# A nanobody against an AraC-type domain from Vibrio

A phenylalanine stands at the end of a helix, just where a glycine leads the chain into a loop. It is the landmark of a mostly helical site on our target, an AraC-type DNA-binding domain-containing protein from Vibrio.

Target sequence: MEMNTPEAQQWKERIDSILNDAISSGEKIHMPWLVEQLAYPNRKKLERDFRRYLDTTYCEYLNKMRLHIASRMLCHENVSVKAVALSSGYQNPATFCNAFKRVFGTGPSQYRTEMIEHFHQYGCPYANGICKKKLN

Starting nanobody: EVQLVESGGGLVQAGGSLGLSCSASGLTFYLYNFGWYRQAPGKQREFVARITPTGRTQYADTVKGRFTISRDNAKNTVYLQMNSLKPEDTAVYYCSSDEVPLDEYWGQGTLVTVSS

The two are predicted to dock like this:
């Protein structure tokens, strides 16, 4: 595993940039598409490099990234949990809520409440976020 | 530049206790999840514990009841208190930012050796 090297960091930044832009724009993300975006020779090479540089699979990484983007939407935008789930690529809110709980330890609505209170204490990191409006 | 620096590793007898610290710099600490992972020689890295910005914790089954993760947002420090240590806990312990995939950072590791 070549995690924590400059090469691994550059590779991760490239992946994160492509995936973040695609998730934010509502692009359908799947392995053949990603292989093309990265100009990879084949799927197997790309899967190996996820293991090599990030010690994870493509599917696990994408799911975690979607959930982390969703967590920021919950604190930044005034949108429903259902809308966040859909924009994060989940077909239904229940699947999203269960996945969210596994990563963050609590459901999306409770997470929003707790994080807004937390940001009130330490500072809101979002320029136009709801954490500035609700608590101040 | 983001830096995570572990300390507190060493040699301890089975049944003993040891506290690890992870000092973080170059990031806005209160925004991040943090975690501890460990890797024994010849084995894959495994999850130990994770803590959210608001203090919610998760533990691997192998350490539940013996290890406690905590954080001090004022000191930009994450802690791992390890009690009832076993020889099987011998590993290099790594502090990480558990905010995958956007801002994942890793420390250099601190060695913990538990003698029988």

All structures here are computed, and whether a swap helps or hurts binding is a prediction that no experiment has checked. Numbering is sequential along each chain, with no antibody scheme applied. Each round is judged against the incumbent, the best design so far. The first incumbent is the starting nanobody, which cannot be placed on the target with confidence.

## The CDR1 and CDR2 loops

Q: What does Y30F do in the binder's CDR1?

A: It brings a predicted loss. The swap keeps the aromatic ring and removes its hydroxyl, but neither version has a reliable pose, so contacts cannot explain the result. Y30 stays.

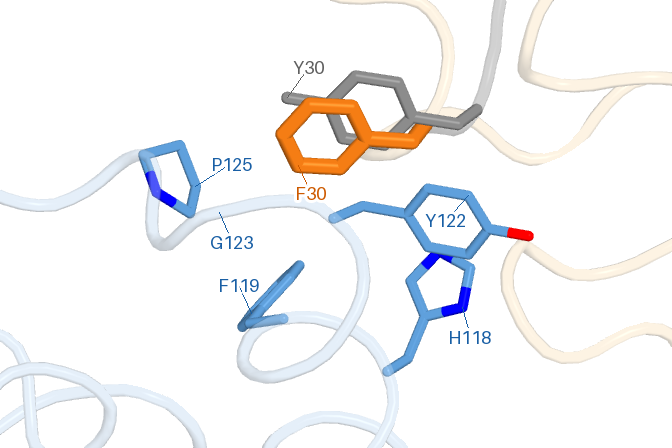
Y30F with target H118, F119, Y122, G123 and P125; close-ups show the old side chain in gray, the new one in orange and target residues in blue. The close-ups each come from a single predicted structure, whose polar contacts are dashed; some don't hold up in repeat predictions, and the text doesn't count them.

Q: How does R50W fare in CDR2?

A: The prediction is a loss. A flexible, positive side chain becomes a bulky ring system, and the binder's placement remains too uncertain to suggest a cause. R50 is kept.

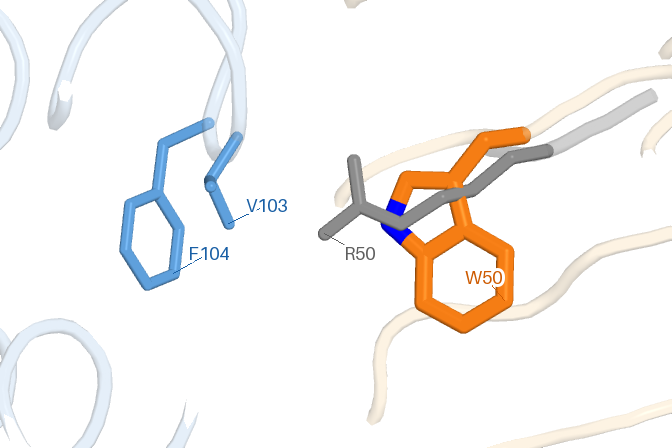
R50W with target V103 and F104.

Q: What follows from L31R in CDR1?

A: A predicted loss follows, so L31 remains. Trading a hydrophobic side chain for a charged one leaves the pose unresolved, with no dependable contacts to interpret.

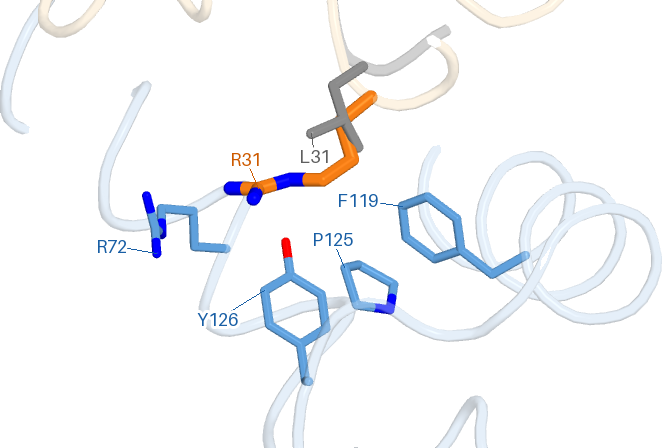
L31R with target R72, F119, P125 and Y126.

## CDR3 and CDR1

Q: What is the effect of the charge reversal E99R in CDR3?

A: It gives a predicted gain and becomes the incumbent. A credible pose now appears, with the backbone of binder R99 hydrogen bonding to target H68. Charge pairing is no obvious explanation, since the arginine lies near the target's R72, which is also positive. A backbone bond needs no particular side chain either, so the reason stays open.

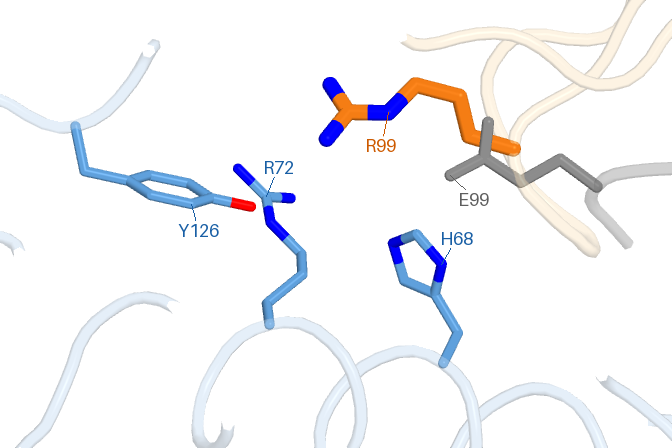
E99R with target H68, R72 and Y126.

Q: How does N33F in CDR1 compare?

A: This is a predicted gain, and it is carried forward. The asparagine had no lasting contact with the target, whereas F33 rests against the landmark phenylalanine, target F104. Covering one nonpolar ring with another probably outweighs the contact that binder P101 gives up with target H68.

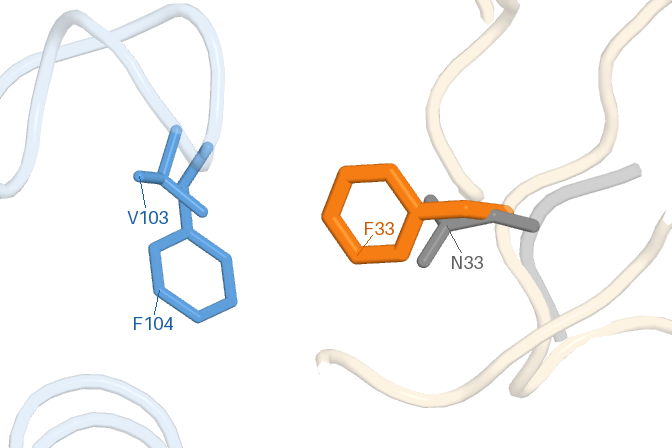
N33F with target V103 and F104.

Q: What happens with L102Q in CDR3?

A: The predicted loss is large. Leucine lay against target D16, M65 and H68. Glutamine keeps the first two but leaves H68, touches and hydrogen bonds to target N20, and makes a backbone bond to target K12. Binder V100 gains packing with target H68 but loses its backbone bond to that residue and its contact with target V103.

The new polar bonds may not repay the cost of taking an amide out of water and disturbing the loop. L102 stays.

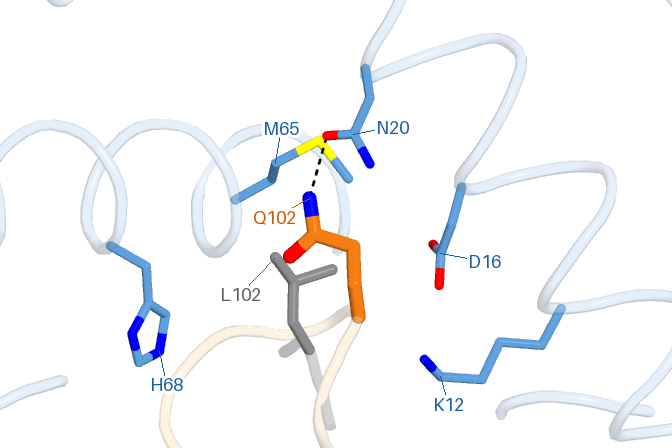
L102Q with target K12, D16, N20, M65 and H68.

Q: Where does P101Y in CDR3 leave the design?

A: It makes a new incumbent, with a predicted gain. Proline had a backbone hydrogen bond to target K12 and touched Y61, K64 and M65, while tyrosine here touches only K64, so local contacts do not explain the gain.

Elsewhere, binder Y30, F33 and T52 pick up target P125, V103 and F104, respectively. Binder Y30 loses a backbone bond to target H118, binder L31 leaves target F119, and binder T54 leaves H118. Removing proline's backbone constraint may let the whole nanobody settle differently.

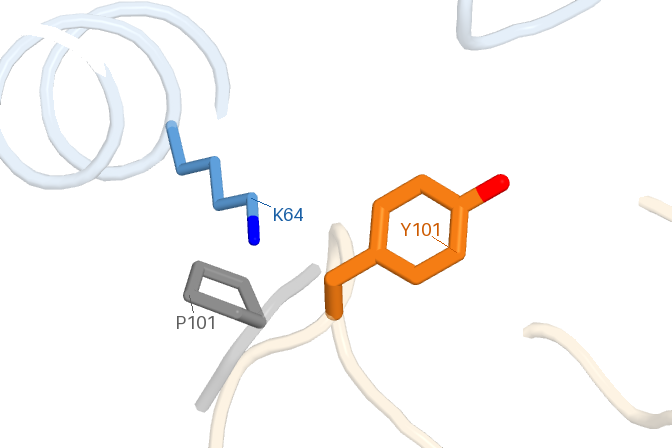
P101Y with target K64, the old binder laid onto the new pose.

Q: What comes of V100L in CDR3?

A: A predicted gain results, and L100 joins the incumbent. Valine touched target K64, H68 and F104. Leucine, one carbon longer, keeps these and reaches L67 and V103, which suggests that it fills this largely nonpolar patch better.

Next door, binder Y101 gains a backbone bond to target K12 and contacts with D16 and Y61, while binder L102 withdraws from target Y61, K64 and M65.

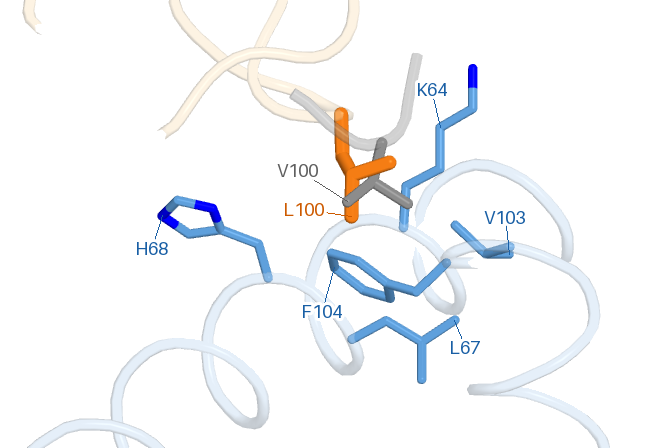
V100L with target K64, L67, H68, V103 and F104.

Q: What does F33W do in CDR1?

A: It causes a large predicted loss. Phenylalanine sat against target V103 and F104, but with tryptophan the binder no longer has a trustworthy pose. The double ring may be too big for a space that suits a single one. F33 is retained.

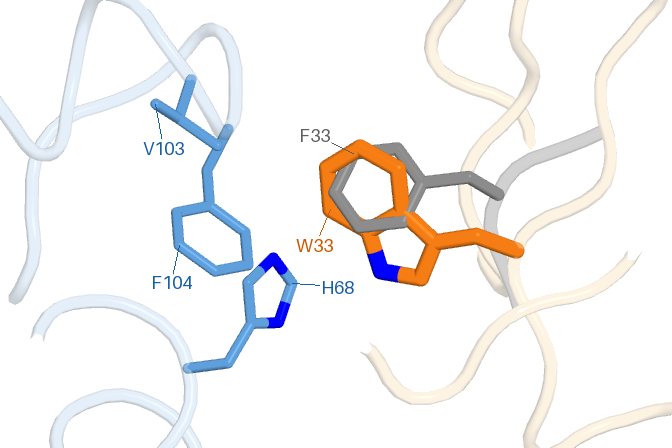
F33W with target H68, V103 and F104.

## The CDR2 tip

Q: How do T54V and G55S fare together in CDR2?

A: The pair earns a predicted gain, and both swaps are kept. Binder V54 touches the same target residues as threonine did: Y111, E114 and M115. Position 55 makes no consistent contact before or after, and binder P53 gains a backbone hydrogen bond to target H118.

A methyl in place of a hydroxyl could suit the target's tyrosine and methionine, and serine could stiffen the loop. Neither swap is tested alone, so neither can take the credit.

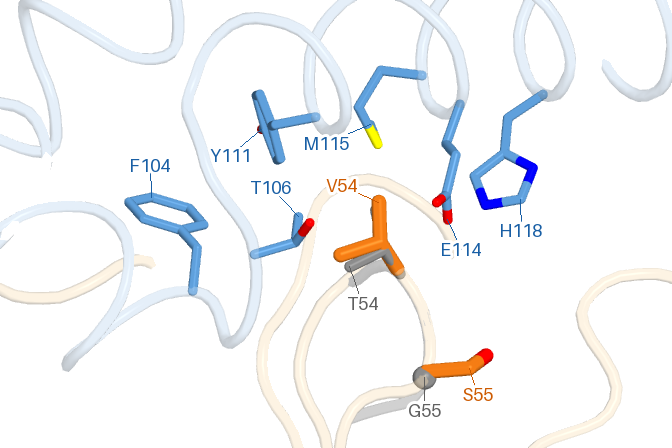
T54V and G55S with target F104, T106, Y111, E114, M115 and H118.

## Across the three loops

Q: What is the outcome of L100M in CDR3?

A: A large loss is predicted, and leucine stays. Methionine still meets target K64, L67, H68 and V103 but misses F104, which both leucine and valine reached. Binder R99 also loses its packing against target H68. Being hydrophobic seems insufficient here: a branched side chain probably fits better than a flexible, unbranched one.

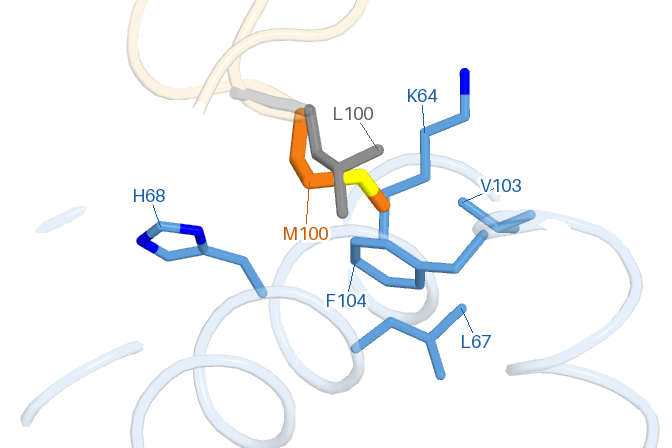
L100M with target K64, L67, H68, V103 and F104.

Q: How does the design respond to P53S in CDR2?

A: It suffers a large predicted loss. Proline pressed against target M115 and made a backbone bond to H118, whereas serine only grazes F104, Y111, M115 and H118. Binder Y30 picks up target M115, but binder R56 leaves target T106, and binder Y101 leaves target D16 and M65. The proline ring likely supplies both a nonpolar surface and a fixed loop shape. P53 remains.

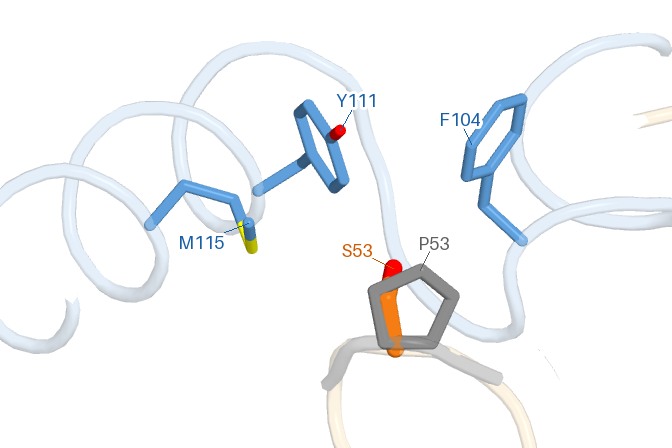
P53S with target F104, Y111 and M115.

Q: What does Y101L bring in CDR3?

A: The swap is a predicted loss and is dropped. In this incumbent, tyrosine spans target D16, Y61, K64, M65 and H68, with a backbone bond to K12. Leucine keeps that bond but covers only Y61 and K64. Binder R99 gains a backbone bond to target H68, while binder L100 loses target K64. The smaller side chain appears unable to cover the same breadth.

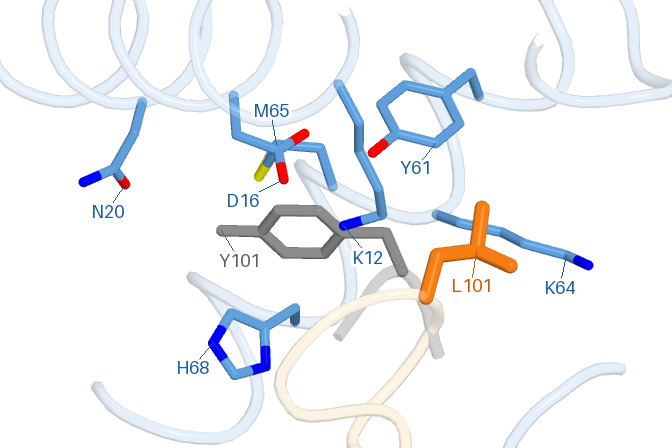
Y101L with target K12, D16, N20, Y61, K64, M65 and H68.

Q: And Y101M at the same position?

A: It too is a predicted loss, so Y101 stays. Methionine touches just target Y61 and M65, giving up D16, K64, H68 and the backbone bond to K12. Together with the leucine result, this suggests that a broad ring suits the surface better than an aliphatic chain.

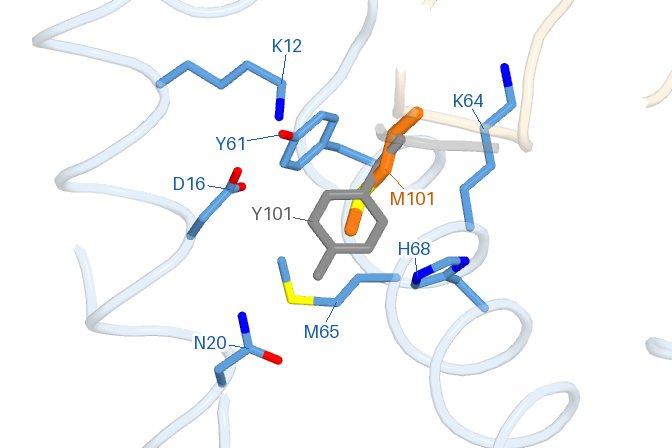
Y101M with target K12, D16, N20, Y61, K64, M65 and H68.

Q: What happens with L100D in CDR3?

A: The result is a large predicted loss. Aspartate abandons leucine's partners, target K64, L67, H68, V103 and F104, for contact and a salt bridge with R72, and the pose shifts. Binder Y30 trades target P125 for G123 and a backbone bond to H118, and binder V54 also reaches H118. Binder F33 loses target V103, and binder T52 loses its bond to the backbone of target F104.

The salt bridge seems poor compensation for vacating the nonpolar patch. L100 is kept.

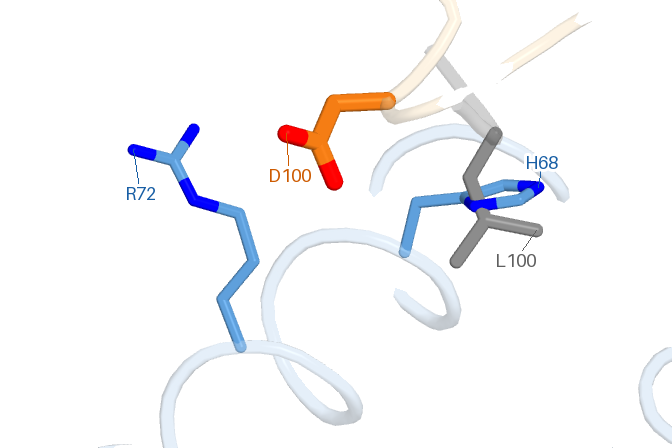
L100D with target H68 and R72, the old binder laid onto the new pose.

Q: How does L31Y fare in CDR1?

A: It produces a large predicted loss, leaving L31 in place. Leucine only brushed target M115 and F119. Tyrosine sits against both, adds P125 and Y126, and hydrogen bonds to Y126, while binder R56 loses target T106. These contacts do not account for the result, though the larger ring may strain the fit.

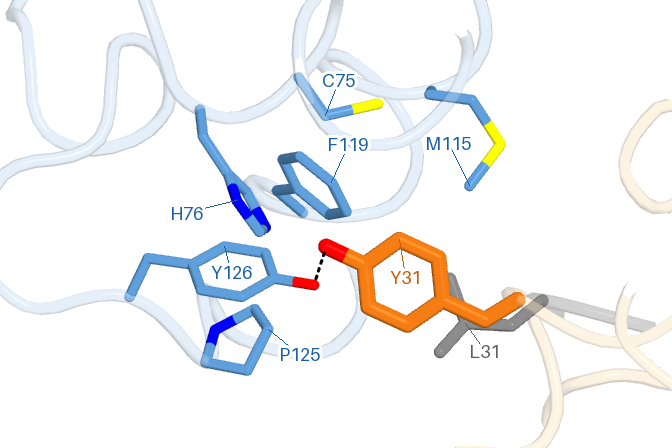
L31Y with target C75, H76, M115, F119, P125 and Y126.

## The whole interface

The best design carries N33F, T54V, G55S, E99R, V100L and P101Y. It shows a large predicted gain over the start, and its interface is modelled with confidence.

Final nanobody: EVQLVESGGGLVQAGGSLGLSCSASGLTFYLYFFGWYRQAPGKQREFVARITPVSRTQYADTVKGRFTISRDNAKNTVYLQMNSLKPEDTAVYYCSSDRLYLDEYWGQGTLVTVSS

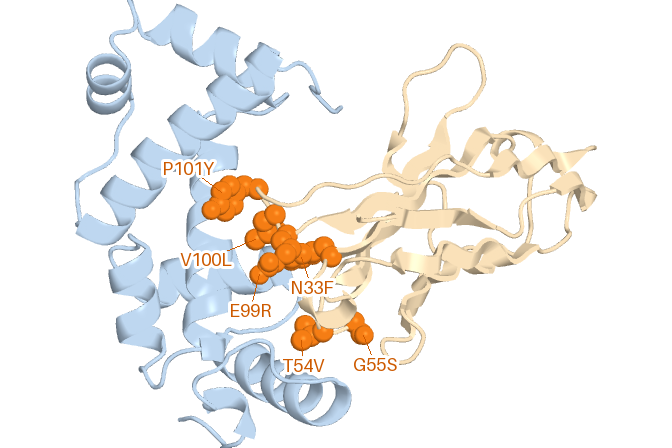
The final complex, with the target in pale blue, the binder in pale orange and side chains that differ from the start as orange spheres.

The predictions favor a snug, nonpolar cover over target V103 and F104. Binder position 33 does best with phenylalanine, and position 100 with leucine, which also meets target K64, L67 and H68. Binder T52 adds packing on target F104 and a hydrogen bond to its backbone.

In the rest of CDR3, they favor tyrosine at 101, spread over target D16, Y61, K64, M65 and H68 with a backbone bond to K12. Arginine at 99 and leucine at 102 flank it, both touching target H68.

In CDR2, they favor proline at 53 against target M115, and valine at 54, paired with serine at 55, against target Y111, E114 and M115. Binder R56 lies on target G105 and T106 and forms a salt bridge with E114, though it is never varied. In CDR1, Y30 covers target H118, F119, Y122 and P125 and bonds to the backbone of G123, while the untested framework residue N73 also touches target Y122.

The predictions disfavor tryptophan at binder positions 33 and 50, phenylalanine at 30, arginine or tyrosine at 31, methionine at 100 and aliphatic chains at 101. They also weigh against the polar replacements tried at 53, 100 and 102, even where these add a hydrogen bond or a salt bridge.